# Shaping a nanobody against a ParB/Sulfiredoxin domain-containing protein

Our target is a ParB/Sulfiredoxin domain-containing protein from Chryseobacterium.

Target sequence: MKKTSSIFKKNPEKHDYPAAKDYLELIYDEQKTAGIIKKLTEATTIYKKCKDVFRASELPLLPRENKYVQEDLQKIKKEIKISPILLVRGNNKLIIADGYHRMCASYHLNEDLELPCRLV

Starting nanobody, numbered sequentially along the chain: QVQLQESGGGLVQAGGSLRLSCTYSGQGFEDRIMGWFRQAPGKERETVATIYVDINYKQYADAVKGRFTISRDNAKDTVYLEMNSLKPEDTAVYYCASLGYPTSSGSSLNWGQGTQVTVSS

The predicted pose of the binder on its target:
Amino acid sequence: MKKTSSIFKKNPEKHDYPAAKDYLELIYDEQKTAGIIKKLTEATTIYKKCKDVFRASELPLLPRENKYVQEDLQKIKKEIKISPILLVRGNNKLIIADGYHRMCASYHLNEDLELPCRLV
Amino acid sequence: QVQLQESGGGLVQAGGSLRLSCTYSGQGFEDRIMGWFRQAPGKERETVATIYVDINYKQYADAVKGRFTISRDNAKDTVYLEMNSLKPEDTAVYYCASLGYPTSSGSSLNWGQGTQVTVSS
């Protein structure tokens, strides 16, 4: 069974944040989104179990056949590391600002896999 | 390129119904998160409903639960918002939005031009 360190990069890269910005702009205005992105860049990386993040987010598990889940599963098979998950505390639930497909791929491998995350 | 065309807005009396349509032009409709959003004058844009097209997973704002229904038609690459029991507070410009898998070349988020919904008391 693959370990978290063989699957994930330890820290997000600067270019990982545009995807989070696009998603957060579905929820918040531009000014608030920019503030959240800044906090995510400054946060430390922590670890959460894949199944716990799913439960807190209330998002469904996408099937293995999903095009983007398959792409992430192929990266993992080829030992190409994937970025940590970017998380934001919402009113009633955890918002996955970036990494939903990577999280689905990880779940299909092991629901107890520890995910590197930044949470603000 | 992704284009979104909303239609179906108009003037309706309180208690009435409208159906909004958003037609998606582009590749990969089935892989999108589609949504309806609204903005009243002087207020921030807010989420109304979203749908994960591939699995038909729907989410609604609390203010519209039980009154509004989002749906999809994959043959027409279209999402709908059925709005029932309309209230004056529902008055806003309604926007369709589409979010796809992020790419290194740019934003995957696209917005329509909006359609006005006015609910008279």

Every structure here is modelled, and every binding effect is predicted rather than measured.

## The loop contacts around target Asp22, Pro60 and Tyr68

We begin with Tyr57Lys/Ser107Asn. The binder's Tyr57, in CDR2, rests against target Pro60 and hydrogen-bonds to the backbone of target Glu58, while Ser107, in CDR3, hydrogen-bonds to target Asp22. Variant versus starting design in predicted binding: a large advantage to the start, which we keep. The variant cannot be placed reliably, though losing the ring is a plausible cause.

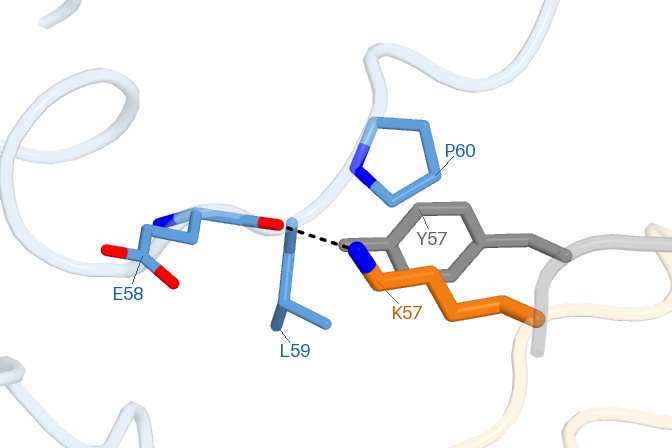
Tyr57Lys, with the old side chain in gray, the new one in orange, and target Glu58, Leu59 and Pro60 in blue. These views use one predicted model apiece and draw its polar contacts as dashes; the discussion ignores those that don't recur across predictions.

Next comes Gln59Val/Ser108Tyr. The binder's Gln59 grazes target Leu59 and Lys93, and its Ser108 backbone hydrogen-bonds to target Asp22. In terms of predicted binding, this is a step backward from the start. No dependable pose emerges to show which change is responsible.

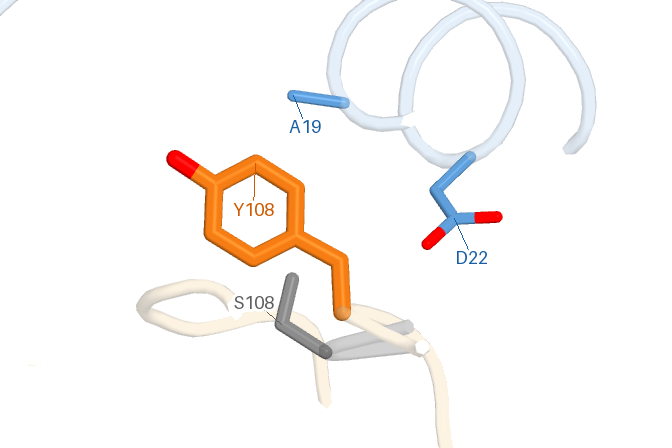
Ser108Tyr beside target Ala19 and Asp22.

Now consider Asp31Glu/Ser108Lys. Asp31, in CDR1, leans on target Tyr68, and Ser108 has that backbone bond to target Asp22. In silico, affinity declines relative to the start. Glu31 gains a salt bridge to target Lys67 and a hydrogen bond to Tyr68, but binder positions 107 and 108 both lose their bonds to Asp22. Disturbing that stretch may cost more than the glutamate earns.

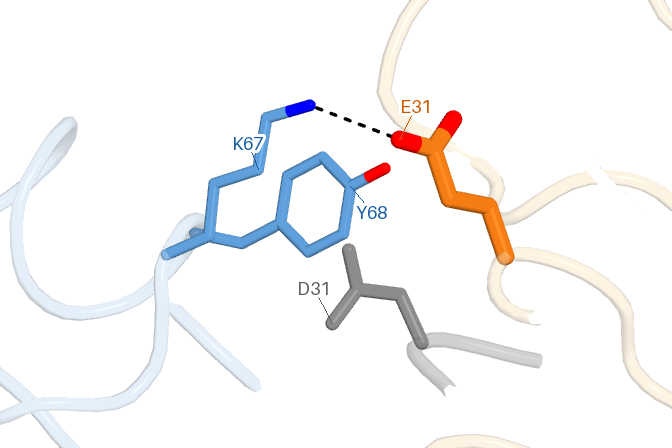
Asp31Glu with target Lys67 and Tyr68.

Tyr101Ser/Leu109Phe alters two CDR3 residues: Tyr101 lies against target Tyr68 and His101, and Leu109 against target Asp22 and Leu26. The predicted outcome, with the start as our comparison, is a large loss. There is no trustworthy pose; serine may leave a gap, or phenylalanine may crowd the helix.

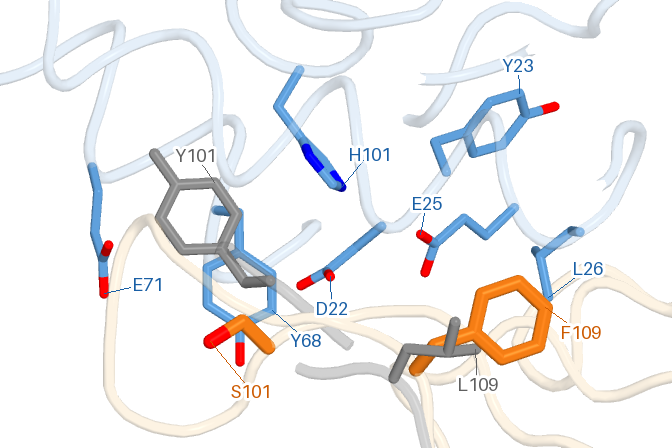
Tyr101Ser/Leu109Phe laid onto the earlier design's pose, near target Asp22, Leu26, Tyr68 and His101.

In Tyr52Arg/Pro102Met, we replace a CDR2 tyrosine touching target Leu59 and Tyr100, and a CDR3 proline touching target Ala19. Taken as a pair, these changes appear binding-neutral in the model, so we stay with the start. Arg52 retains only Tyr100, and Met102 just brushes Ala19. New contacts elsewhere, with target Tyr23, Leu59 and Tyr68, may compensate.

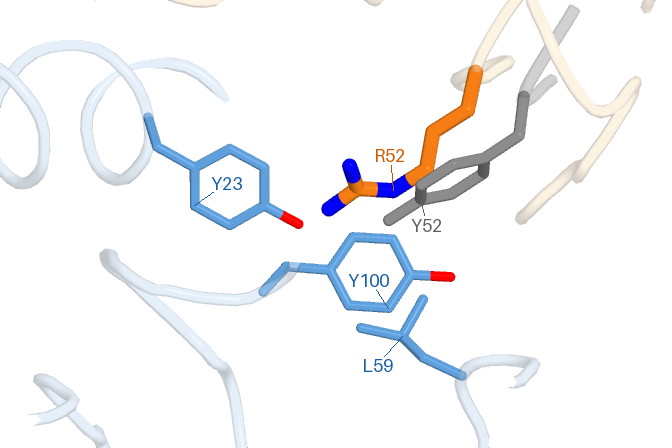
Tyr52Arg among target Tyr23, Leu59 and Tyr100.

We turn to Ile55Arg/Tyr101Thr. Ile55, in CDR2, nestles against target Pro60 and Leu62, while Tyr101 meets target Tyr68 and His101. Given these changes, the model expects greatly diminished binding compared with the start. It finds no convincing pose, perhaps because both changes trade good packing surfaces for more polar groups.

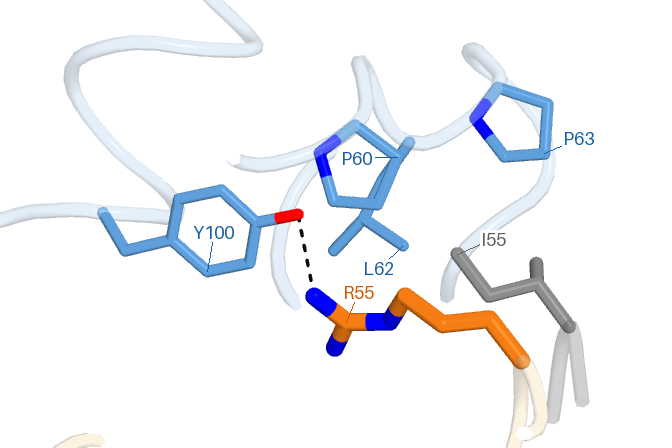
Ile55Arg near target Pro60, Leu62, Pro63 and Tyr100.

This round has a single change, Ser107Asp, at a serine that hydrogen-bonds to target Asp22. Variant versus start in predicted binding: a tie, and the serine stays. Asp107 hardly reaches Asp22, as we might expect of like charges. That particular hydrogen bond therefore seems dispensable.

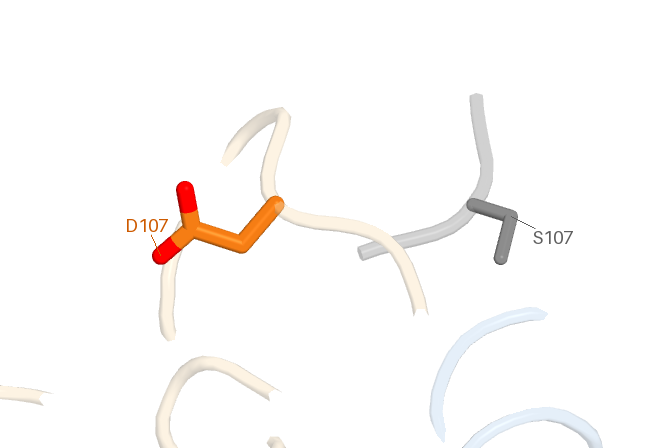
Ser107Asp, with the old binder laid onto the new pose and no target residue close enough to draw.

Tyr52Gly/Tyr101Thr removes two binder rings, one on target Leu59 and Tyr100, the other on target Tyr68 and His101. For predicted binding, this is a long step backward from the start, and the pose is unresolved. Every variant lacking the binder's Tyr101 has fared badly, which suggests that it matters, although it never changes alone.

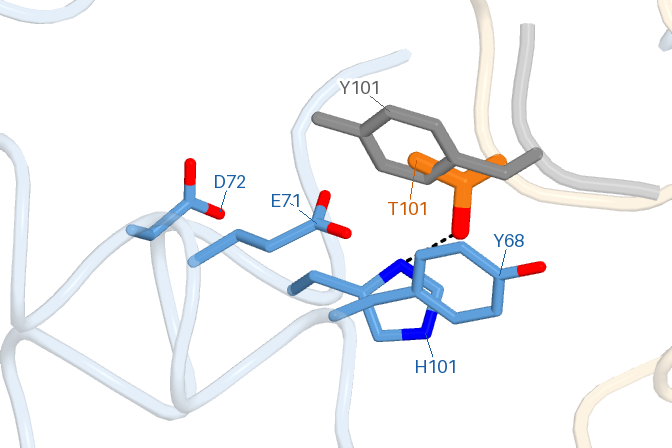
Tyr101Thr with target Tyr68, Glu71, Asp72 and His101.

## The surface around target Tyr23 and Leu59

Take Ile33Thr/Tyr57Gln. Ile33, in CDR1, only skims target Tyr23, while Tyr57 engages target Glu58 and Pro60. Computed affinity falls sharply relative to the start. Without a reliable pose, we can only suspect that small or flexible polar side chains suit this surface poorly.

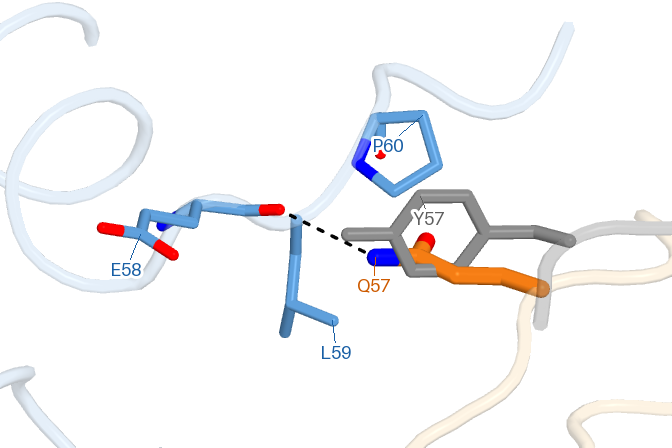
Tyr57Gln beside target Glu58, Leu59 and Pro60.

Ile33Trp/Tyr57Phe changes the same residues, with their light touch on target Tyr23 and their hold on Glu58 and Pro60. Against the start, the predicted outcome is a gain, and this becomes the best design so far. Trp33 presses on target Tyr23 and Leu59. Phe57 gives up the Glu58 bond but covers target Leu59 and Pro60, while binder Tyr52 shifts from Leu59 to Leu62 and hydrogen-bonds to target His101. Recalling lysine and glutamine, we might infer that position 57 needs its ring more than its hydroxyl, but we cannot divide the credit.

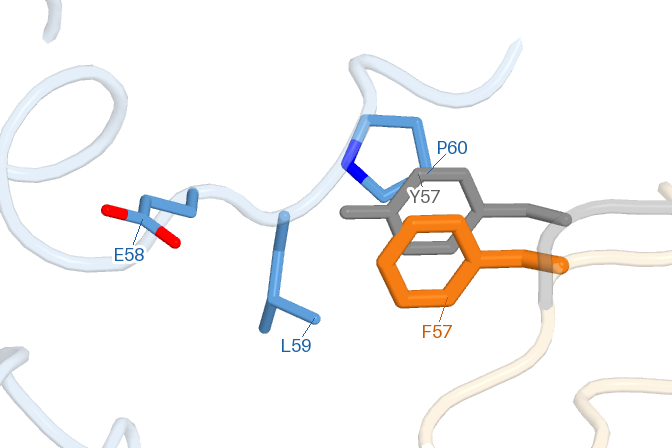
Tyr57Phe beside target Glu58, Leu59 and Pro60.

On that background comes Gln59Met/Leu99Arg. Gln59 lightly touches target Leu59 and Lys93; Leu99, in CDR3, sits against target Asp22, Tyr23 and Leu26. Taken together, the changes appear to strongly disfavor binding in the model, and we drop them. No pose is credible. Arginine may be hard to bury here, even beside an aspartate.

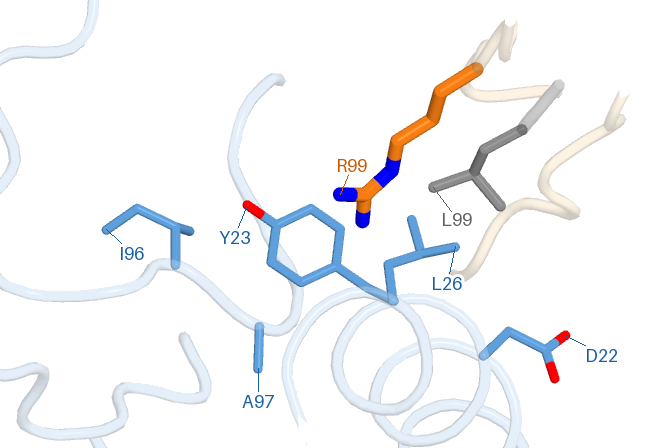
Leu99Arg with nearby target residues, including Asp22, Tyr23 and Leu26.

## The helices bearing target Asp22 and Tyr68

Next is Asp31Asn/Tyr52Trp. Asp31 contacts target Tyr68, and Tyr52 now touches target Leu62 and bonds to His101. The model expects much weaker binding than for the best design so far. Asn31 keeps its contact, and Trp52 spreads across target Pro60, Leu62, Tyr100 and His101 without the hydrogen bond. Despite some gains nearby, binder Trp33 and Phe57 both lose target Leu59, so the larger ring may be displacing its neighbors.

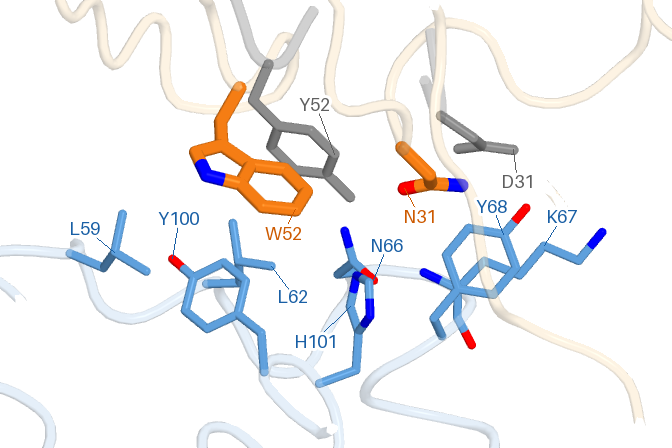
Asp31Asn/Tyr52Trp amid target Leu59, Leu62, Tyr68, Tyr100 and His101.

Asp54His/Ser107Asn replaces two hydrogen-bonding residues: Asp54 partners target Asn66, and Ser107 target Asp22. Variant versus the best design so far: the predicted advantage goes to the existing design. His54 scarcely meets Asn66, while Asn107 keeps its bond and binder Asp31 gains a salt bridge to target Lys67. The lost bond may contribute, but the contacts do not settle it.

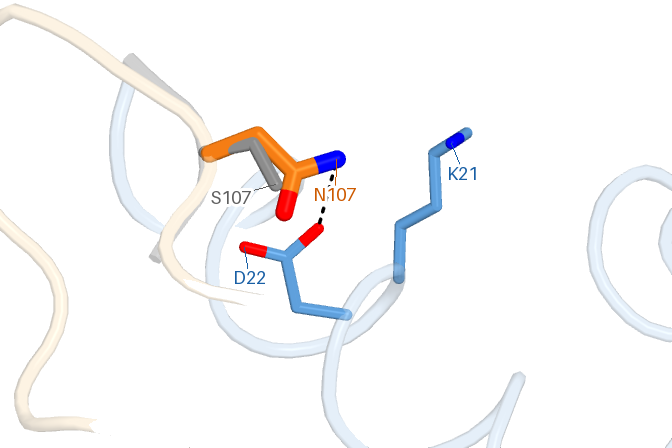
Ser107Asn near target Lys21 and Asp22.

Gly100Arg/Thr103Ser changes two CDR3 residues that have no consistent contact with the target. In terms of predicted binding, it improves on the best design so far, and we carry both changes forward. Ser103 tucks against target Ala19 and Asp22, hydrogen-bonding to the latter, while Arg100 finds no steady partner. Binder Asp31 gains bonds to target Lys67 and Tyr68, and Trp33 reaches target Leu26, though some CDR3 packing is lost. The loop seems to settle differently, and either change could be responsible.

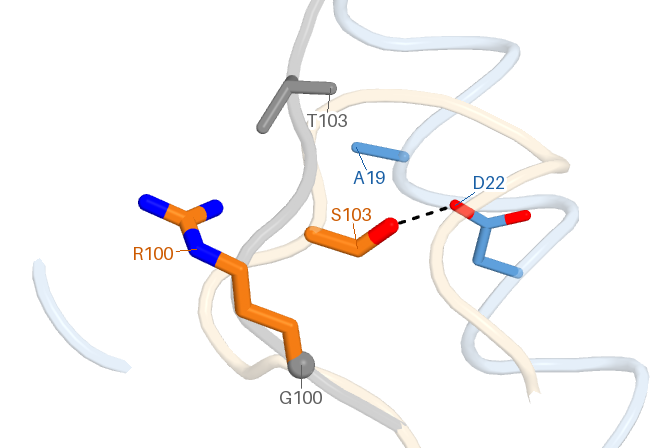
Gly100Arg/Thr103Ser with target Ala19 and Asp22, the old binder laid onto the new pose.

Now we have Leu99Lys alone, at the leucine facing target Asp22, Tyr23 and Leu26. In silico, affinity drops far below that of the best design so far, and the pose becomes uncertain. This time the position is isolated. Together with the arginine variant, it suggests that this largely hydrophobic site rejects long, positively charged side chains.

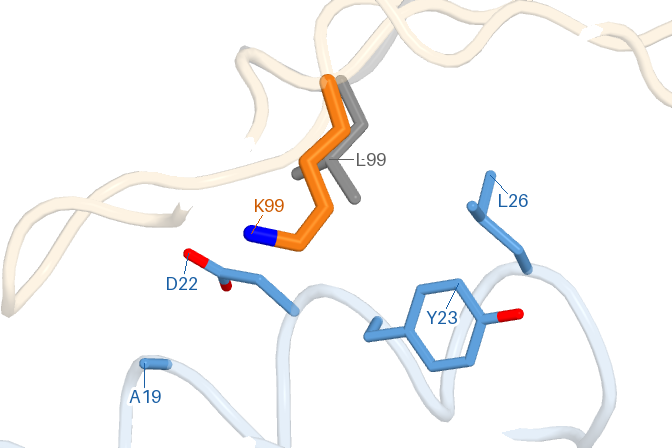
Leu99Lys among target Ala19, Asp22, Tyr23 and Leu26.

Trp33Ile restores the original residue where tryptophan now contacts target Tyr23 and Leu26. Compared with the best design so far, the predicted outcome is a gain, and we keep it. Ile33 holds both contacts. Binder Tyr52 exchanges its hydrogen bond to target His101 for one to Tyr23 and regains Leu59 and Tyr100, while binder Asp54 loses its bond to target Asn66. The smaller residue may give Tyr52 room. Notice that belonging to a successful pair does not make tryptophan essential.

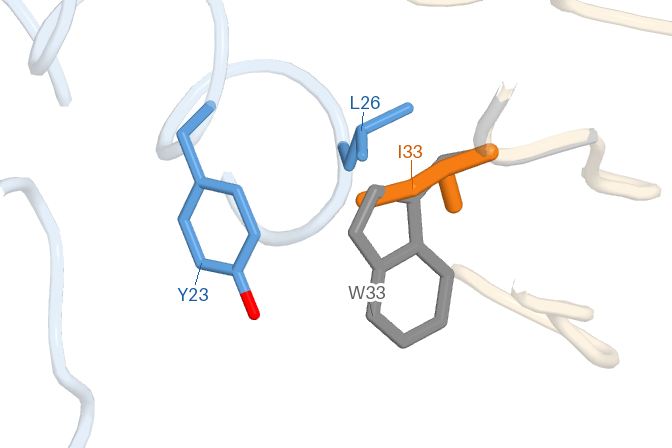
Trp33Ile against target Tyr23 and Leu26.

Gly106Ser/Ser108Tyr takes us back to CDR3, where Gly106 grazes target Pro18 and Asp22 and the Ser108 backbone bonds to Asp22. As a pair, the changes appear to strongly disfavor predicted binding, so neither is kept. Ser106 has no stable contact, and Tyr108 loses the backbone bond. As with lysine, a bulky side chain at 108 may pull the backbone out of position, though losing glycine's flexibility could also matter.

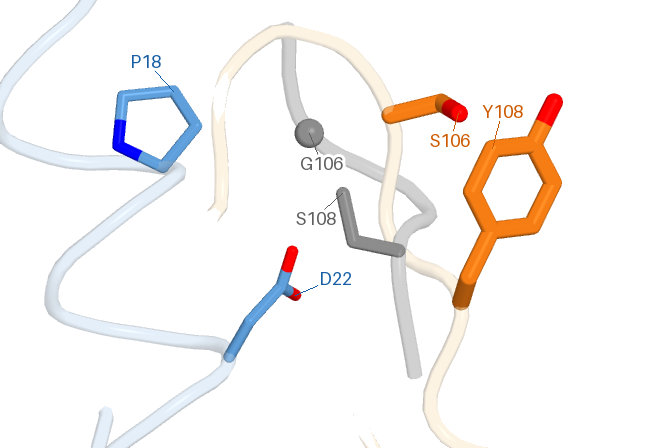
Gly106Ser/Ser108Tyr near target Pro18 and Asp22.

## The whole interface

Our best design overall carries Tyr57Phe/Gly100Arg/Thr103Ser. It is predicted to bind far better than the start, and its interface is modelled with confidence.

Its sequence is: QVQLQESGGGLVQAGGSLRLSCTYSGQGFEDRIMGWFRQAPGKERETVATIYVDINFKQYADAVKGRFTISRDNAKDTVYLEMNSLKPEDTAVYYCASLRYPSSSGSSLNWGQGTQVTVSS

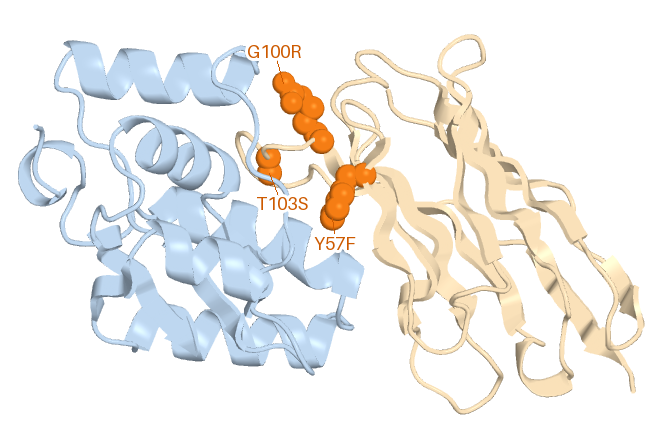
The final complex, with the target in pale blue, the binder in pale orange, and side chains that differ from the start as orange spheres.

So what does this target want? The predictions favor hydrophobic cover for target Tyr23 and Leu26, supplied by the binder's Ile33, Phe37, Leu99 and Leu109. Leucine at 99 has the most direct support, and isoleucine beats tryptophan at 33 in the final setting. Across target Leu59, Pro60 and Leu62, they favor the binder's Phe57, Ile55 and Tyr52, although arginine at 52 is tolerated in one pairing. They also favor keeping the binder's aromatic Tyr101, which ends up against target Tyr23, Tyr100 and His101.

Around that packing, the favored design uses small serines at 103 and 108 to hydrogen-bond to target Asp22. Its acidic Asp31 engages target Lys67 and Tyr68, and in the final model its Arg100 also bonds to Tyr68.

The predictions argue against positive charge at binder position 99 and, less directly because those changes come in pairs, against losing the rings at 57 or 101, tryptophan at 52, and bulk at 108. Finally, judge a new contact by what happens around it: a variant can gain a salt bridge and still be predicted to bind less well.